# Nanobody design against a UPF0033 domain-containing protein

The target is a UPF0033 domain-containing protein from Gammaproteobacteria.

Target sequence: MEILDLRNLHCPMPILKTKQALQKMNEGEEITVVTTDPHSEIDFKAFLGKTSNQLMKFWVKDGEYFFIIKKING

Starting nanobody, numbered sequentially along the chain: QVQLVESGGGLAKPGGSLRLSCVATGTSIRRALLGWYRQAPGKDRELVAEITSDGTTDYADSVKGRFTISRDDAKNAVYLQMSDLKSEDTAVYYCNIMALVYDSDDFDIKEYWGQGTRVTVSS

The two are predicted to dock like this:
């Protein structure tokens, strides 16, 4: 499982970097993303909702936001 | 209309330096993810360097310590300082901008590419 560290980046950088990473991935691969921007849950759900990619898990711990995303080719 | 104009390419000898420039019009780079890519003949386009709006940079392993990406948001420009050039750096270099754009009552992520500037390194 690959981790994409996007802490200390502000909107919209986390979703831009995540889009860039997903473009390189094969279908069925998963990536874990960590952010610190407090708008991250809203931003990621809105971004992923425009794609076929699937949010597998979301959680918050100590001000850090974690997303497990599965690449699904639309 | 968004336009990206690259400049600064040309001929260099091994060990030489070049500075690439990319000026954007029709969009602001202030909140954009900026990058330089290159494509050598017969090869796929590859990321060379990128820089976030927060100033975080990332580089291909082959150019680390030799190339430096920078941005000037006031001039709407992104730069690539290339030093210690090698023949393997010969390629067409492309400026890339990825930005969030709101369209009507929704948003989109738009990606813009320049036409490219050629860099040739030969002895």
């Amino acid at each position: 499982m690959e981790i994409l560290d996007l802490r200390n980046l502000h909107c919209p950088m986390p979703i831009l970097k995540t889009k860039q990473a997903l473009q390189k991935m094969n279908e069925g691969e998963e990536i874990t993303v960590v952010t610190t921007d407090p708008h991250s849950e809203i931003d990621f759900k809105a971004f992923l909702g425009k794609t076929s990619n699937q949010l597998m898990k979301f959680w918050v711990k100590d001000g850090e936001y974690f997303f497990i995303i599965k690449k699904i080719n639309g | 209309q968004v336009q990206l104009v690259e400049s600064g390419g040309g001929l260099a000898k091994p060990g030489g330096s070049l500075r690439l420039s990319c000026v954007a019009t029709g969009t602001s780079i202030r909140r954009a993810l900026l990058g330089w890519y290159r494509q050598a003949p017969g090869k796929d386009r590859e990321l060379v360097a990128e820089i976030t709006s927060d100033g975080t940079t990332d580089y291909a392993d082959s150019v680390k310590g030799r190339f430096t990406i920078s941005r000037d948001d006031a001039k709407n420009a992104v730069y690539l300082q290339m030093s210690d050039l090698k023949s393997e750096d010969t390629a067409v270099y492309y400026c890339n901008i990825m930005a969030l754009v709101y369209d009507s009552d929704d948003f989109d992520i738009k990606e813009y590419w320049g036409q490219g500037t050629r860099v040739t390194v030969s002895s």

All structures and outcomes here are computed predictions, and none comes from an experiment.

## Step 1: positions 33 and 54

The binder changes are leucine 33 to tyrosine in CDR1 and aspartate 54 to proline in CDR2. Leu33 rests against the target's helical Met13, Leu16 and Lys17, while Asp54 touches target Leu9 and hydrogen-bonds to His10.

Predicted affinity falls sharply, and the starting design remains the running best. No reliable binding pose emerges. Tyrosine may crowd the helix, and proline cannot reproduce aspartate's side-chain hydrogen bonding.

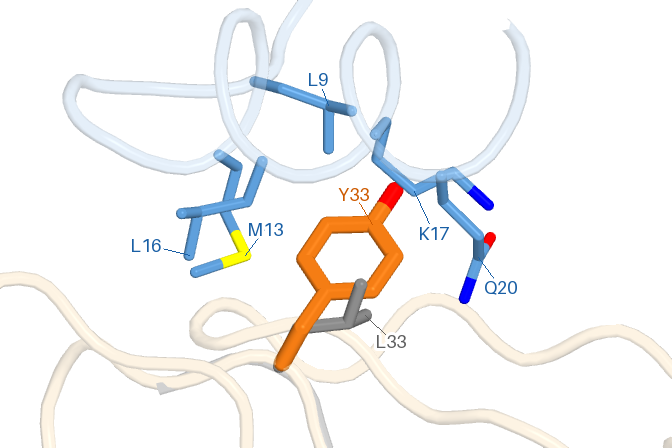
Leucine 33 to tyrosine near target Met13, Leu16 and Lys17, with the old side chain gray, the new one orange and target residues blue. Here and below, any dashes link polar atoms that lie close in one sampled model; the description keeps to bonds found in a majority of the models.

## Step 2: positions 31 and 50

This step changes arginine 31 to valine in CDR1 and glutamate 50 to serine in CDR2. Arg31 only grazes the target around Pro12 and Met13. Glu50 forms a salt bridge with target Lys17 and a hydrogen bond with Gln20.

The result is a predicted gain, and the pair becomes the running best. Val31 remains peripheral, and Ser50 hydrogen-bonds to Lys17. Binder Asp58 takes over the salt bridge, and Leu33 and framework Leu47 now meet target Gln20, while Ser53 and Asp54 loosen their contacts. The smaller serine may let the helix settle differently, though neither change is tested alone.

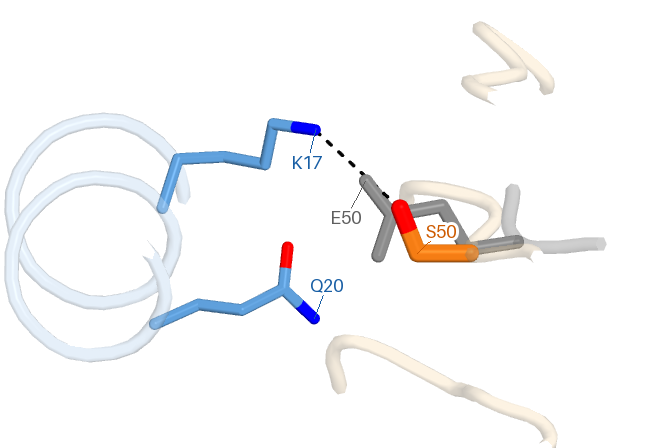
Glutamate 50 to serine beside target Lys17 and Gln20.

## Step 3: positions 50 and 53

In CDR2, the changes are serine 50 to threonine and serine 53 to phenylalanine. Ser50 hydrogen-bonds to target Lys17, and Ser53 just brushes Met13.

A large predicted loss leaves the running best as it is. Thr50 keeps the hydrogen bond, Phe53 lies against Met13, and binder Tyr37 gains a hydrogen bond to target Gln20. However, Asp58 loses its salt bridge and Leu33 its contact with Gln20, which may outweigh the additions.

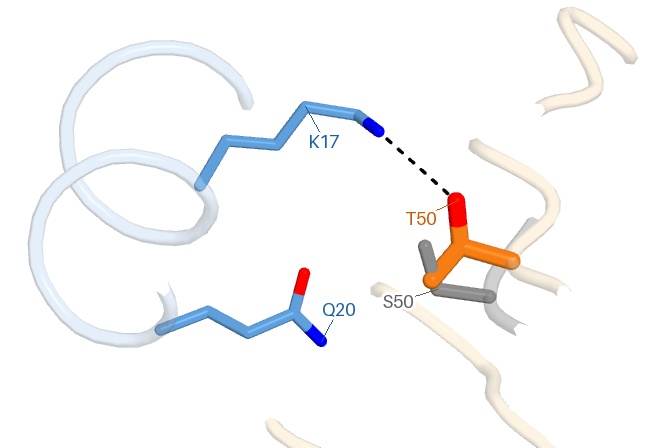
Serine 50 to threonine beside target Lys17 and Gln20.

## Step 4: positions 100 and 109

CDR3 takes leucine 100 to phenylalanine and isoleucine 109 to leucine. Leu100 covers target Pro12 and Ile15, and Ile109 nestles among Ile15, Leu16, Lys19 and Phe47.

Predicted affinity drops steeply, and both changes are discarded. The variant has no dependable pose. Since both new residues are hydrophobic, shape is the likelier problem.

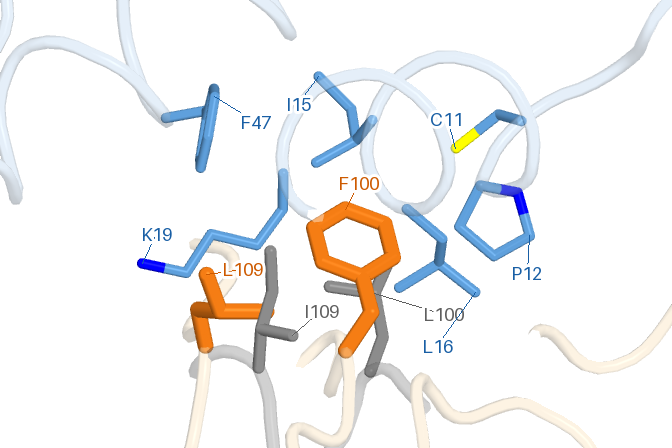
Isoleucine 109 to leucine and leucine 100 to phenylalanine near target Pro12, Ile15, Leu16 and Phe47.

## Step 5: positions 32 and 33

Here CDR1 receives alanine 32 to methionine and leucine 33 to glutamine. Ala32 skims target Met13, while Leu33 now lies against Leu16, Lys17 and Gln20.

The pair brings a large predicted loss and is dropped. The model cannot place the binder with confidence. Glutamine may be too polar for Leu16, or methionine too long for its site.

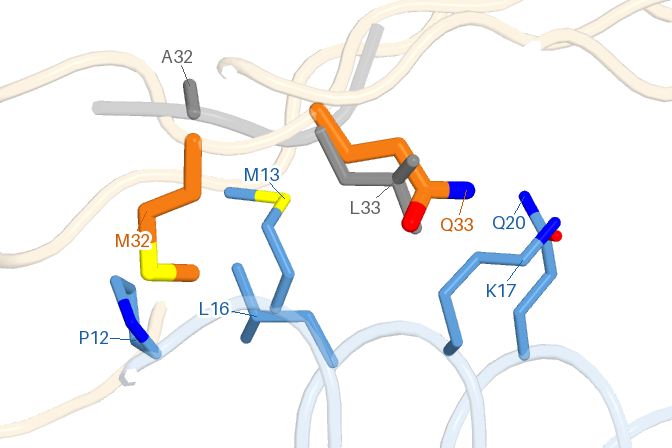
Leucine 33 to glutamine and alanine 32 to methionine near target Met13, Leu16 and Gln20.

## Step 6: positions 33 and 54

Next come leucine 33 to histidine and aspartate 54 to serine. Leu33 contacts the target helix, whereas Asp54 now only grazes the loop residues Asn8 and Leu9.

Predicted affinity falls far below the running best. No convincing pose forms. With Asp54 so lightly engaged, the polar ring at 33 is the stronger suspect.

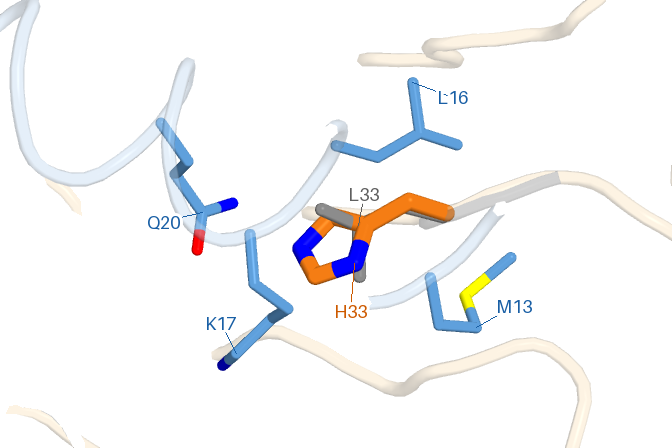
Leucine 33 to histidine near target Leu16, Lys17 and Gln20.

## Step 7: positions 107 and 111

The CDR3 changes are phenylalanine 107 to glutamine and glutamate 111 to serine. Phe107 sits against target Ile15, Ala46, Phe47 and Lys50, with a backbone hydrogen bond to Lys50. Glu111 lies along target Lys19 and hydrogen-bonds to Gln23.

Neither is kept, as the predicted loss is large. The pose becomes uncertain. Glutamine probably covers the nonpolar patch poorly, and serine may not reach Gln23.

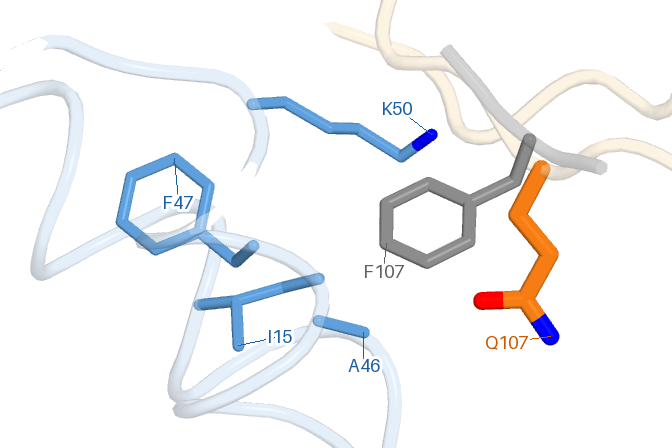
Phenylalanine 107 to glutamine near target Ile15, Ala46, Phe47 and Lys50.

## Step 8: positions 52 and 53

This step makes threonine 52 to tryptophan and serine 53 to phenylalanine in CDR2. Thr52 touches target Met13 and Lys17, and Ser53 is at the edge of Met13.

Predicted affinity plunges, so the running best stands. No trustworthy complex results, perhaps because adjacent aromatics need more room than there is around Met13.

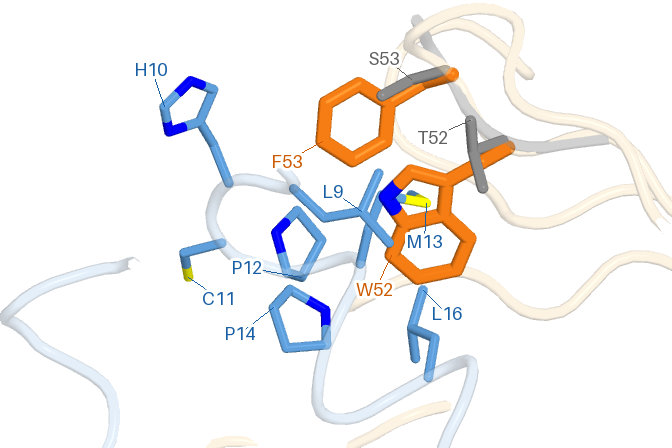
Threonine 52 to tryptophan and serine 53 to phenylalanine near target Leu9, Pro12 and Met13.

## Step 9: positions 33 and 106

The changes are leucine 33 to glycine and, in CDR3, aspartate 106 to glutamate. Leu33 rests on target Leu16, Lys17 and Gln20, and Asp106 forms a salt bridge with target Lys50.

A large predicted loss rules the pair out. There is no settled pose. Glutamate keeps the charge, so the missing side chain at 33 seems the likelier cause.

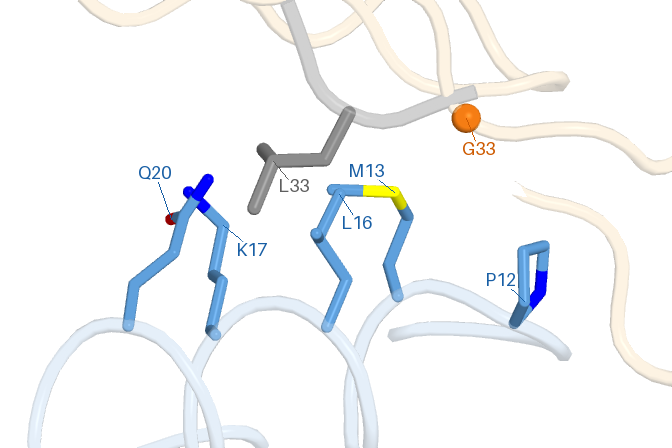
Leucine 33 to glycine near target Leu16, Lys17 and Gln20.

## Step 10: positions 104 and 111

CDR3 gets serine 104 to proline and glutamate 111 to tyrosine. Ser104 has no lasting target contact, while Glu111 meets target Lys19 and Gln23.

Predicted affinity falls a long way, and the running best is unchanged. The binder's placement is unresolved. Proline could distort the loop, and tyrosine removes a negative charge beside Lys19.

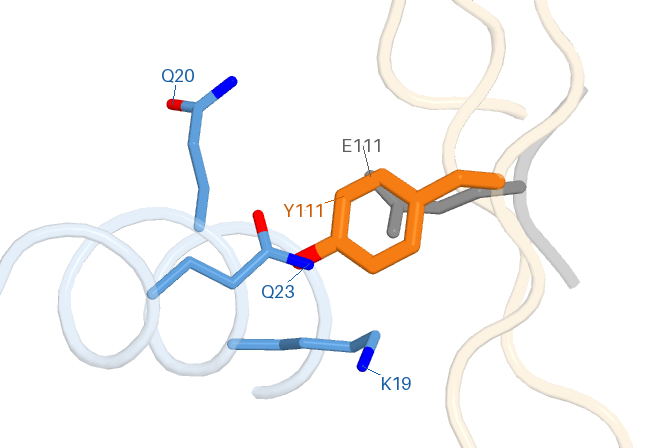
Glutamate 111 to tyrosine near target Lys19, Gln20 and Gln23.

## Step 11: positions 58 and 111

Aspartate 58 to leucine in CDR2 comes with glutamate 111 to histidine. Asp58 pairs with target Lys17, and Glu111 touches Lys19 and Gln23.

The outcome is a heavy predicted loss, and both are set aside. No reliable pose is found, plausibly because the binder gives up acidic partners for a lysine-rich helix.

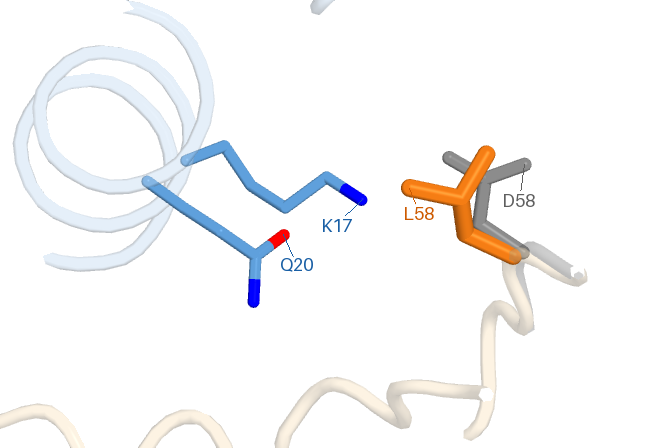
Aspartate 58 to leucine near target Lys17 and Gln20.

## Step 12: positions 33 and 106

This step combines leucine 33 to isoleucine with aspartate 106 to isoleucine. Leu33 sits on the target helix around Leu16, and Asp106 pairs with target Lys50.

The running best stays, because predicted affinity falls sharply. The pose is again doubtful. Ile106 cannot form a salt bridge, and branching closer to the backbone at 33 may also fit poorly.

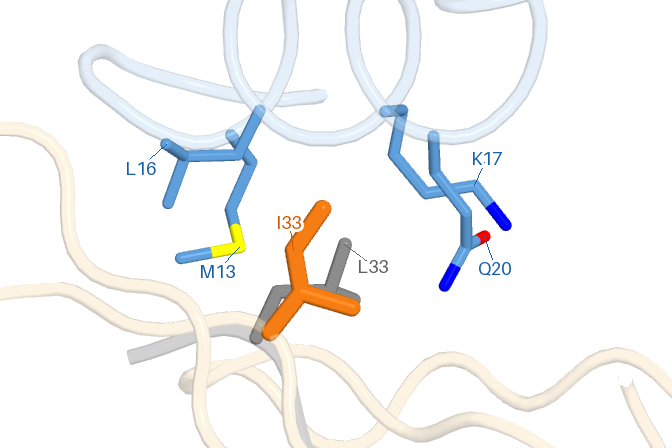
Leucine 33 to isoleucine near target Leu16, Lys17 and Gln20.

## Step 13: positions 98 and 111

In CDR3, methionine 98 to phenylalanine accompanies glutamate 111 to leucine. Met98 lies across target Leu16, Lys19 and Gln20, and Glu111 hydrogen-bonds to Gln23.

A large predicted loss follows, and neither is retained. No clear binding mode appears. A rigid ring may fit worse than flexible methionine, and leucine's side chain cannot hydrogen-bond.

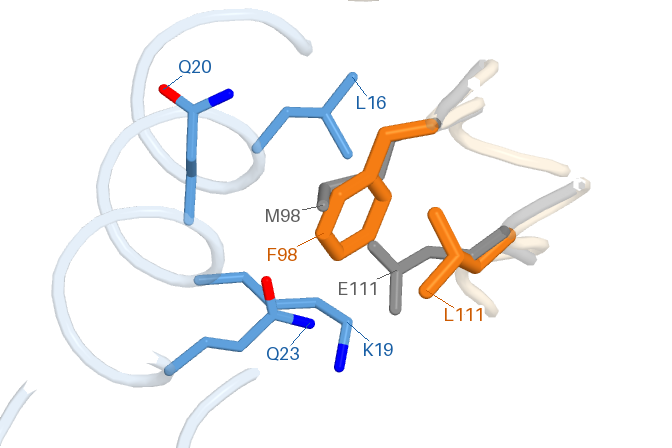
Methionine 98 to phenylalanine and glutamate 111 to leucine near target Leu16, Lys19 and Gln23.

## Step 14: positions 53 and 107

The changes are serine 53 to asparagine and phenylalanine 107 to tryptophan. Ser53 skims target Met13, and Phe107 occupies the patch formed by Ile15, Ala46, Phe47 and Lys50.

Predicted affinity rises, making this the running best. Asn53 now rests against Met13, and Trp107 keeps the same neighbors and the backbone hydrogen bond to Lys50. Both larger side chains may cover more surface, but their contributions cannot be separated.

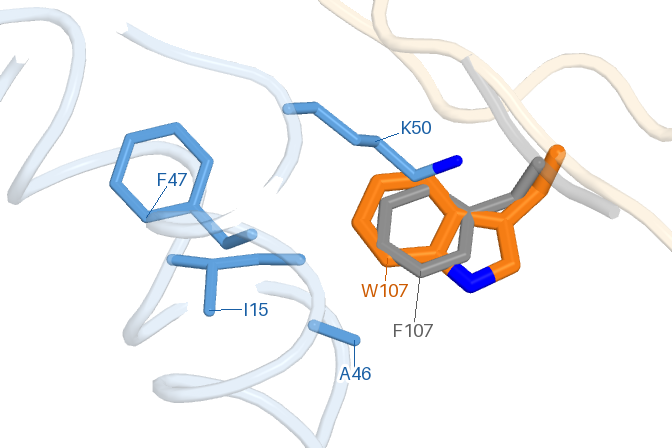
Phenylalanine 107 to tryptophan near target Ile15, Ala46, Phe47 and Lys50.

## Step 15: positions 58 and 111

Aspartate 58 to leucine is now paired with glutamate 111 to asparagine. Asp58 bridges to target Lys17, and Glu111 contacts Lys19 and Gln23.

The predicted loss is large, so the step 14 design stays. No stable placement emerges. As in step 11, removing both negative charges is a plausible cause.

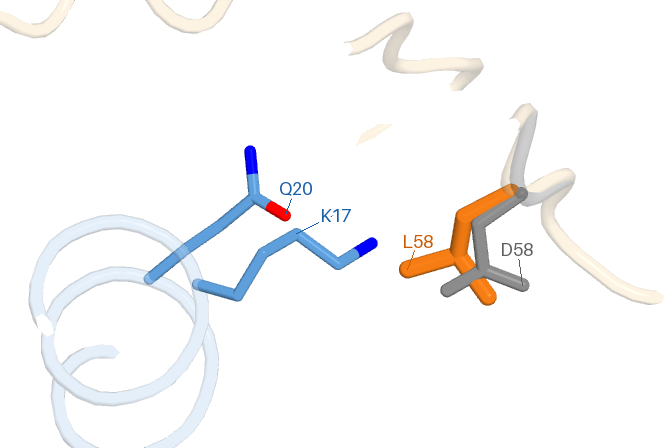
Aspartate 58 to leucine beside target Lys17 and Gln20.

## Step 16: positions 32 and 53

This step tries alanine 32 to methionine and asparagine 53 to tyrosine. Ala32 lightly touches target Met13, and Asn53 rests against it.

Predicted affinity drops substantially, and the pair is rejected. The pose is unreliable, perhaps from crowding around Met13. Every variant with an aromatic at 53 has lost ground, though always with a second change.

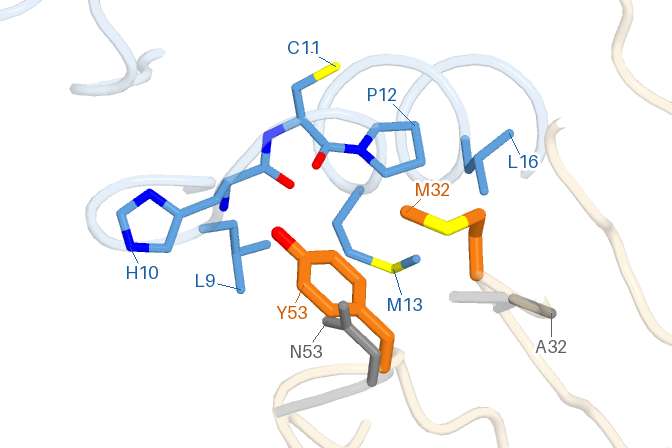
Asparagine 53 to tyrosine and alanine 32 to methionine near target Leu9, Pro12 and Met13.

## Step 17: positions 33 and 100

The changes are leucine 33 to glycine and leucine 100 to tryptophan. Leu33 contacts target Leu16, Lys17 and Gln20, and Leu100 covers Pro12.

The running best holds against a large predicted loss. The model finds no credible pose. Glycine probably leaves a gap, and tryptophan may be too bulky beside Pro12.

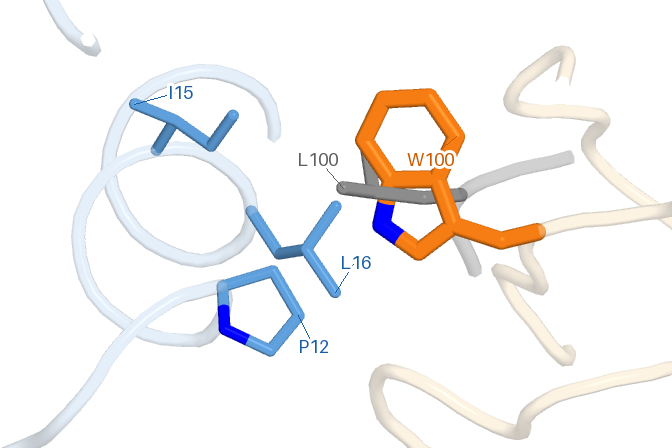
Leucine 100 to tryptophan near target Pro12, Ile15 and Leu16.

## The resulting design

The overall best comes from step 14: QVQLVESGGGLAKPGGSLRLSCVATGTSIRVALLGWYRQAPGKDRELVASITNDGTTDYADSVKGRFTISRDDAKNAVYLQMSDLKSEDTAVYYCNIMALVYDSDDWDIKEYWGQGTRVTVSS

It carries arginine 31 to valine, glutamate 50 to serine, serine 53 to asparagine and phenylalanine 107 to tryptophan. It shows a large predicted gain over the start, with a confidently modelled interface.

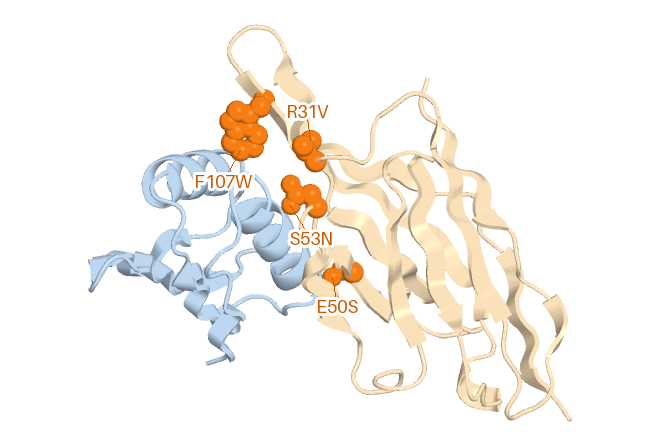
The whole final complex, with the target pale blue, the binder pale orange and side chains that differ from the start as orange spheres.

## What this target wants

Every step changes a pair of residues, so preferences at single positions are inferences.

The predictions favor well-fitted hydrophobic side chains along the target's Pro12 to Gln20 stretch: binder Leu33, Met98, Leu100 and Ile109, supported by Leu47. The target patch of Ile15, Ala46, Phe47 and Lys50 suits a large aromatic at binder position 107, which is tryptophan in the best design.

They also favor acidic residues facing the target's lysines: Asp58 for Lys17, Asp106 for Lys50, and Glu111 for Lys19 and neighboring Gln23. CDR2 does best with compact polar residues, namely Ser50 at target Lys17, and Thr52 and Asn53 at Met13.

The predictions argue against replacing Leu33, removing those acidic residues, adding bulk at 32, or placing aromatics at 52, 53, 98 or 100. Even conservative changes at 50 and 109 appear in pairs with large predicted losses, so shape seems to matter alongside chemistry.